# Designing an antibody Fv against a fungal flavodoxin-like domain

The target is the flavodoxin-like domain of the bifunctional cytochrome P450/NADPH–P450 reductase from Fusarium oxysporum. Its site combines largely polar loops with a hydrophobic patch on neighbouring helices.

Target sequence: MAIFYGSNSGTCEALANRLASDAPSHGFSATTVGPLDQAKQNLPEDRPVVIVTASYEGQPPSNAAHFIKWMEDLDGNDMEKVSYAVFACGHHDWVETFHRIPKLVDSTLEKRGGTRLVPMGSADAATSDMFSDFEAWEDIVL

Starting Fv: VH: QVQLQESGPGLVKPSQTLSLTCSFSGFSFDDPDAGLGWIRQPSGKGLEWLAYIFLHDSKLYNPSLKSRLTISKDTSKNQVSLKITSVTAADTAVYFCARAEGVAIAYWGQGTLVTVSS VL: DIQMTQSTSSLSASVGDRVTITCRASQRILNMLAWYQQKPGKAVKLLIYYASNLQSGVPSRFSGSGSGTDYTLTISSLQQEDFATYFCQQSFNDVFTFGQGTKLEIK

Predicted starting complex, target first:
């Protein structure tokens, strides 16, 4: 399992590290935990990809900006060997840009031939309890 | 050596825009996990976070104040600026420039007092 | 959203006492909690980050503990220079929320 996070304040990173800590007891090895920009042109095809990221005013986190730019230039079925899952952190973006970046990642990987392992998880503004939303999604992924 | 120095107007009239500038030195603004921003403290009261700005112009705003706040940076001048629109007496406070490193605010400026008064 | 409550607004203690200051979050915050010291006329100082990590240059008499929703700052032997106001702060969910502060007064 390869885990990538997009985070400015450390929130998505903390959740990514929690997933990596939980994965061994479910038979997974979290072989990579790193910032999302490290996955630019380098998404693993031999193991599940998990992306934990956020939007800030509809824009990517500082450590995901290059990855998002790269994704916007993908074509055809470039991701056909990639299996992935996405979690959207944060409750406080503008309504019109709410979770724009996680949604972009999730939909673009699917459009480019990627296999969505589970529906995108997200921090639900109605619950205002992102860690519980994450745990529920994590239980499905693992 | 990290240094953060606030500059502000001292006095602002109600309904005007408050503009603050933080000049920084002793670090590069090239760490994606580091942010610069603003925290304020009304006299004899608690601390209230306002906004942070990060390397690629990513921004976080206090949700209760977001509609009145604009944070920006000028990396060529080593400055971060904050604007607060439509000020009232409730915006009278000491304003701190701050550098966040991950989950915590590692460096704080000395603060600058801004008074909103007729 | 996440509220941070410091139940004690003012605390009196003597030099040499063991002092604890508590902070409660309205929900779990994954140890994304920091402690700050504010003294009159001085810059605010980070003491503890990530619930229990001591910031460089902070005396070892300061320690942080807790998890989930309940966190504590401990001063193992109170010194006269520790007269200050102490704030906790959470950073989970991209909002930086401070507790109300606890003013430590030395008898």
């Amino acid at each position: 399992m390869a885990i990538f996070y997009g985070s400015n304040s450390g929130t998505c990173e903390a959740l990514a590290n929690r997933l990596a800590s939980d994965a061994p007891s479910h038979g997974f090895s979290a072989t990579t935990v790193g910032p999302l920009d490290q996955a630019k042109q380098n998404l693993p095809e031999d193991r599940p990809v998990v992306i934990v990221t956020a939007s800030y005013e509809g824009q990517p986190p500082s450590n995901a900006a290059h990855f998002i730019k790269w994704m916007e230039d993908l074509d055809g079925n470039d991701m056909e060997k990639v299996s992935y899952a996405v979690f959207a952190c944060g409750h406080h973006d503008w309504v019109e840009t709410f979770h724009r970046i996680p949604k972009l990642v999730d939909s673009t990987l699917e459009k480019r031939g990627g296999t969505r392992l589970v529906p995108m998880g997200s921090a639900d503004a109605a619950t205002s309890d992102m860690f519980s939303d994450f745990e529920a999604w994590e239980d499905i992924v693992l | 050596q990290v240094q953060l120095q606030e500059s502000g107007p001292g006095l602002v009239k109600p309904s005007q825009t408050l503009s603050l500038t933080c000049s920084f030195s002793g670090f590069s603004f090239d760490d994606p996990d580091a942010g610069l921003g603003w925290i304020r403290q009304p006299s004899g009261k608690g601390l209230e976070w306002l906004a942070y700005i990060f390397l690629h112009d990513s921004k976080l705003y206090n949700p209760s104040l977001k509609s009145r706040l604009t944070i920006s940076k000028d990396t060529s001048k080593n400055q971060v600026s904050l604007k607060i629109t439509s000020v009232t007496a409730a915006d009278t406070a000491v304003y701190f420039c701050a550098r966040a490193e991950g989950v915590a605010i590692a460096y704080w400026g000395q603060g600058t007092l801004v008074t909103v008064s007729s | 959203d996440i509220q941070m409550t410091q139940s004690t607004s003012s605390l009196s203690a003597s030099v040499g006492d063991r002092v604890t200051i508590t902070c409660r979050a309205s929900q779990r915050i994954l140890n994304m909690l920091a402690w700050y010291q504010q003294k009159p006329g001085k810059a605010v100082k980070l003491l503890i980050y990530y619930a229990s990590n001591l910031q460089s240059g902070v005396p070892s008499r300061f320690s942080g503990s807790g998890s989930g929703t309940d966190y504590t700052l401990t001063i193992s032997s109170l010194q006269q220079e520790d007269f200050a106001t102490y704030f906790c702060q959470q950073s989970f969910n991209d909002v930086f929320t401070f507790g109300q502060g606890t003013k430590l007064e030395i008898k």

Target residues N8 to T11 lie at the heart of the site, flanked by Y56 to H66 and by the patch of L15, M130 and F131. Binder residues are marked VH or VL, and unmarked residues are the target's. Numbering is sequential along each chain.

Nothing here has been assayed: all structures and effects on binding are a model's predictions.

## VH F54S with VL Y50W and S91L

What happens when one side chain shrinks and two grow?

Prediction: Binding is predicted to weaken sharply. In the starting design, VH F54 rests against N8, VL Y50 grazes A14, and the VL S91 backbone hydrogen-bonds to T11. The variant has no reliable placement, so blame cannot be assigned. The starting design remains the current lead.

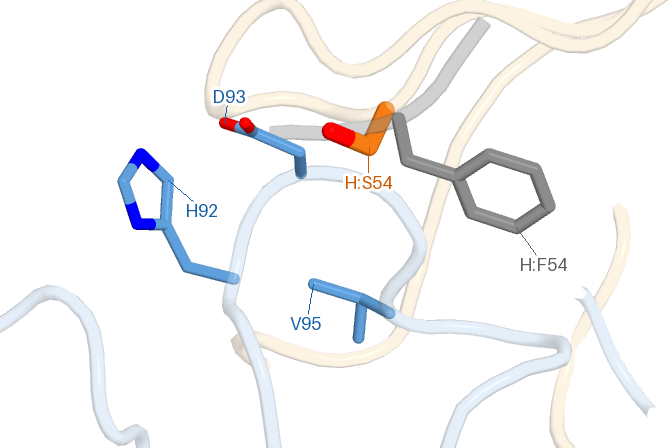
VH F54S near target H92, D93 and V95, with the old binder overlaid on the new pose, the old side chain gray, the new one orange and target residues blue. Dashes in these pictures mark polar contacts in a single prediction; the description keeps to bonds found in a majority of the models.

## VH P32V, S58D and G102N with VL F96Y

How do these swaps facing the polar loops fare?

Prediction: They are predicted to diminish binding greatly and are dropped. In the current lead, VH S58 hydrogen-bonds to N8 and the P60 backbone, VH P32 meets S62, and VH G102 and VL F96 border S9. Aspartate may lack a needed hydrogen-bond donor, but the new pose is too uncertain to tell.

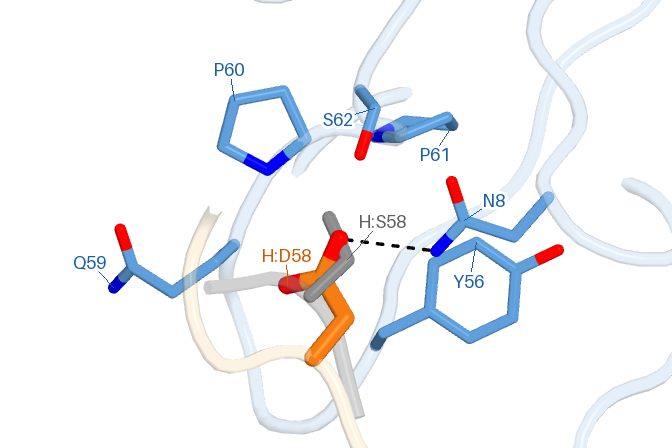
VH S58D beside target N8, Y56, P60 and S62.

## VH H56Y

What does a larger ring do in CDR-H2?

Prediction: It is predicted to boost binding slightly, and the swap is kept. Tyrosine lies against S62 and A65 as histidine did, while VH S58 gains a hydrogen bond to S62. The ring may seat this loop a little more snugly.

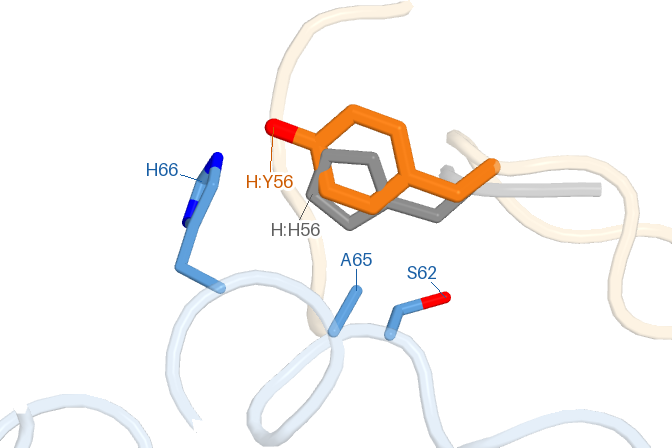
VH H56Y beside target S62, A65 and H66.

## VH G102H with VL Q27Y and M32H

What if rings enter CDR-H3 and CDR-L1?

Prediction: This variant is predicted to weaken binding severely and is set aside. Beforehand, VH G102 skims N8 and S9, VL Q27 bonds to the S128 backbone, and VL M32 covers G10, T11 and A14. Rigid rings might crowd these spots, though no dependable pose confirms it.

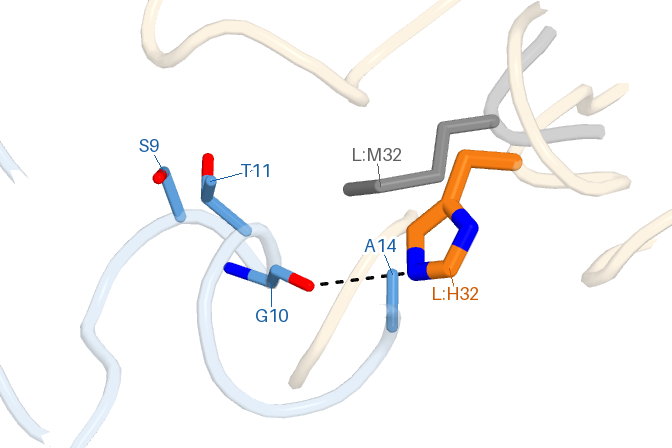
VL M32H near target G10, T11 and A14.

## VH L60M and A106D with VL M32L

What comes of trading leucine and methionine while adding a charge to CDR-H3?

Prediction: The combination is predicted to strengthen binding and becomes the current lead. VH M60 keeps leucine's contact with target Y56, VL L32 retains only A14, and VH D106 makes no lasting contact. Hydrogen bonds form from VH S58 to the P60 backbone and from VL D94 to target Y56, while CDR-H2 loses contacts with S62. The interface may settle differently, but no single swap can take the credit.

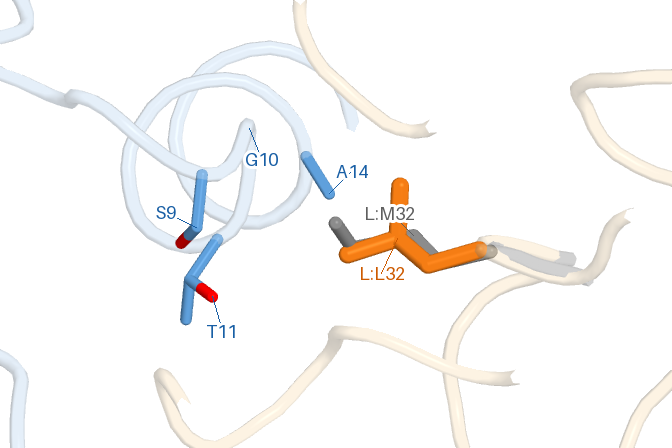
VL M32L near target G10, T11 and A14.

## VL R28M, F92M and D94W

How does the site respond when two charges and a phenyl ring are replaced?

Prediction: A steep loss of binding is predicted, so the current lead stands. The swaps remove the VL R28 salt bridge to E135, the VL F92 ring in the hydrophobic patch, and VL D94, which bonds to S9, T11 and Y56. No trustworthy pose shows what the replacements do.

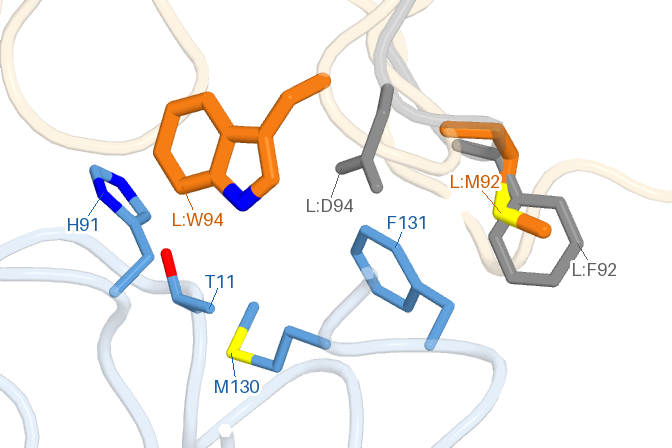
VL D94W and F92M near target T11, H91, M130 and F131, with the old binder overlaid on the new pose.

## VH F54Y and V103S

What do added hydroxyls do near N8 and S9?

Prediction: Together they are predicted to boost binding a little, and both carry forward. VH Y54 still leans on N8, and VH S103 only brushes S9. VH M60 now reaches N8, and VL S91 bonds to the S9 backbone. Polar groups plausibly suit this polar loop.

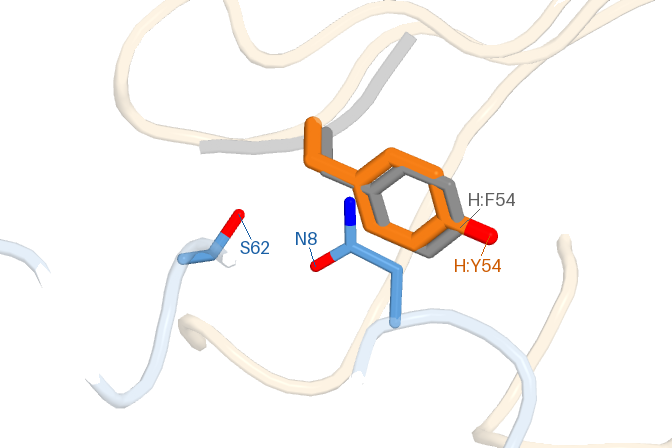
VH F54Y beside target N8 and S62.

## VH Y54F, L55K and S103V

What if those swaps are reversed and a lysine is added?

Prediction: Binding is predicted to diminish, and the variant is discarded. The contacts just gained by VH M60 and VL S91 disappear, and VH Y56 leaves H66, although new contacts form at H92. VH K55, like leucine, hardly reaches S62, so its share is unclear.

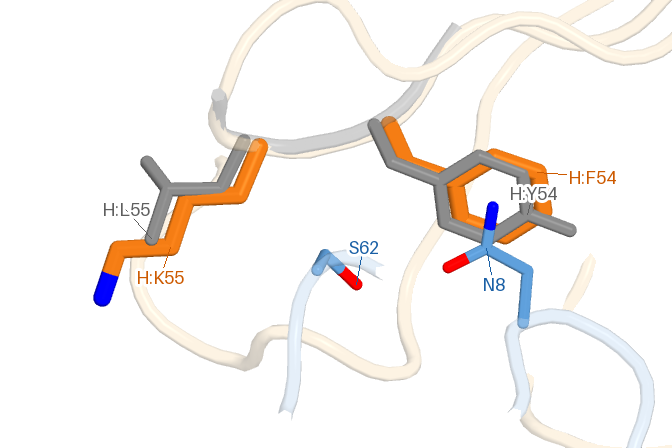
VH Y54F and L55K beside target N8 and S62.

## VL N93G

Does removing this CDR-L3 side chain matter?

Prediction: Binding is predicted to stay about level, and asparagine is retained. It only skims T11, H91 and M130, whereas glycine bonds to T11 through its backbone. The side chain seems to contribute little here.

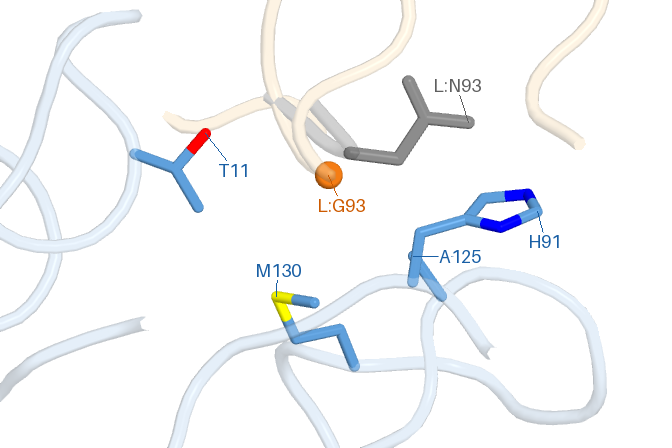
VL N93G among target T11, H91, A125 and M130.

## VH F29L and L36V

What follows from smaller hydrophobic residues in CDR-H1?

Prediction: Predicted binding is essentially unchanged, and neither swap is kept. Neither position steadily touches the target, before or after. A new backbone bond from VH S103 to S9 may offset packing lost by VH M60 and VL D94.

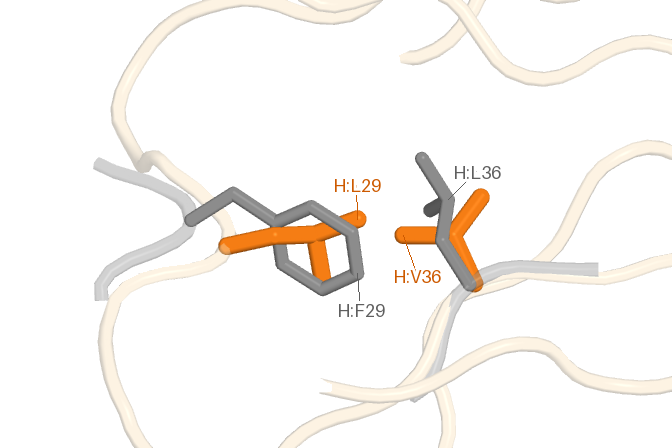
VH F29L and L36V, with no target residue close enough to draw.

## VH A34I, A100P and A104T with VL S91A

How does the Fv fare when three alanines go and another arrives?

Prediction: The set is predicted to strengthen binding and becomes the current lead. VL A91 gives up serine's bond to S9 but keeps the backbone bond to T11, while VH S103 pairs its backbone with that of S9. The swapped VH positions make no steady target contact. They might shape the loops, but the contacts do not settle the cause.

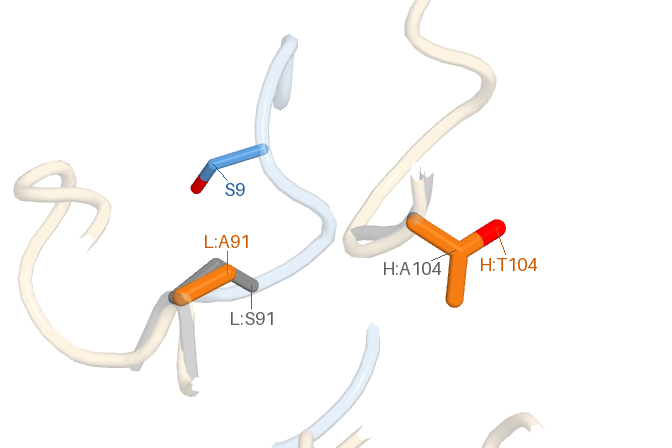
VL S91A and VH A104T near target S9.

## VL R28M and D94H

What if these charged residues change while VL F92 stays?

Prediction: The pair is predicted to weaken binding and is not adopted. VL M28 still touches F131 but loses the E135 salt bridge and S132 hydrogen bond. VL H94 keeps bonds to S9 and Y56 and reaches C89 to H91, yet loses its backbone bond to T11. The added contacts apparently fail to repay the lost polar links.

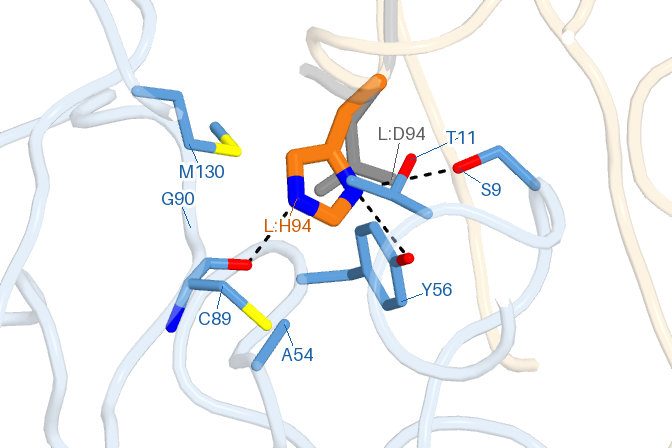
VL D94H among target S9, T11, Y56, C89 and G90.

## VL F92R

What does arginine do in place of this CDR-L3 ring?

Prediction: This swap alone is predicted to diminish binding drastically, so phenylalanine stays. Its ring nestles among T11, L15, M130 and F131. The variant cannot be placed with confidence, probably because a charge suits this greasy patch poorly.

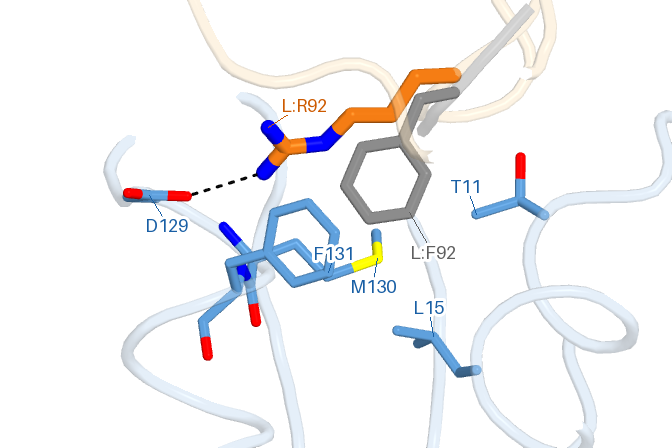
VL F92R near target T11, L15, M130 and F131.

## VH S58N with VL N53K and V95Y

What about larger side chains in CDR-H2, CDR-L2 and CDR-L3?

Prediction: Binding is predicted to weaken, leaving the current lead in place. VH N58 bonds to N8 and S62 but no longer to the P60 backbone, and VH M60 loses N8. VL K53 has no stable contact, and VL Y95 merely grazes H92. Asparagine may fit less well than serine, though its effect is not isolated.

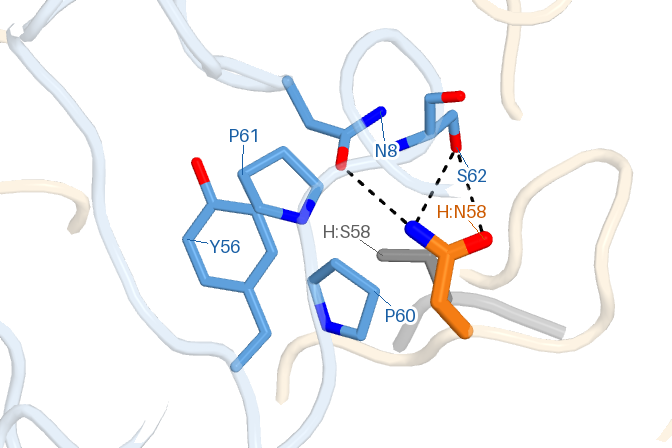
VH S58N beside target N8, Y56, P60 and S62.

## What does this target want from a binder?

The best design carries VH A34I, F54Y, H56Y, L60M, A100P, V103S, A104T and A106D, with VL M32L and S91A. It is predicted to bind far more strongly than the start, through a confidently modelled interface.

Final Fv: VH: QVQLQESGPGLVKPSQTLSLTCSFSGFSFDDPDIGLGWIRQPSGKGLEWLAYIYLYDSKMYNPSLKSRLTISKDTSKNQVSLKITSVTAADTAVYFCARPEGSTIDYWGQGTLVTVSS VL: DIQMTQSTSSLSASVGDRVTITCRASQRILNLLAWYQQKPGKAVKLLIYYASNLQSGVPSRFSGSGSGTDYTLTISSLQQEDFATYFCQQAFNDVFTFGQGTKLEIK

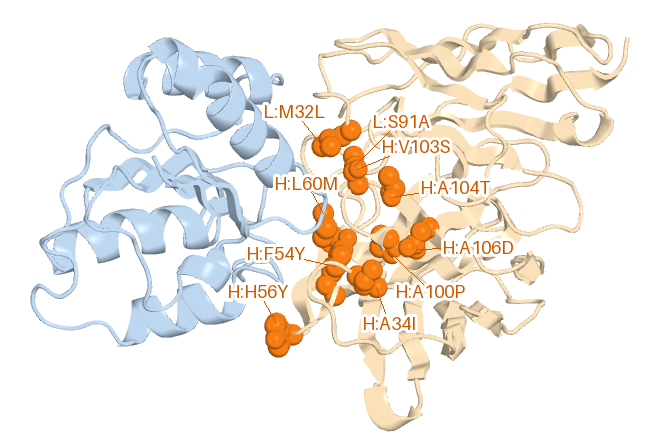
The final complex, with the target pale blue, the binder pale orange and side chains changed from the start as orange spheres.

The predictions favor hydrophobic VL F92 and VL L30 against L15 and F131, with positive VL R28 pairing with E135. At the centre, they favor compact, polar VL D94 and backbone hydrogen bonds from CDR-L3 to T11 and from VH S103 to S9. In CDR-H2, they favor aromatic VH Y54 on N8 and VH Y56 on S62, A65 and H66, small VH S58 bonding to N8 and P60, and flexible VH M60 spanning target N8 and Y56.

The clearest thing to avoid is arginine in place of VL F92. Replacing VL R28 and VL D94 together, enlarging VH G102 or changing VH S58 also looks unfavorable, though that evidence comes only from combined swaps.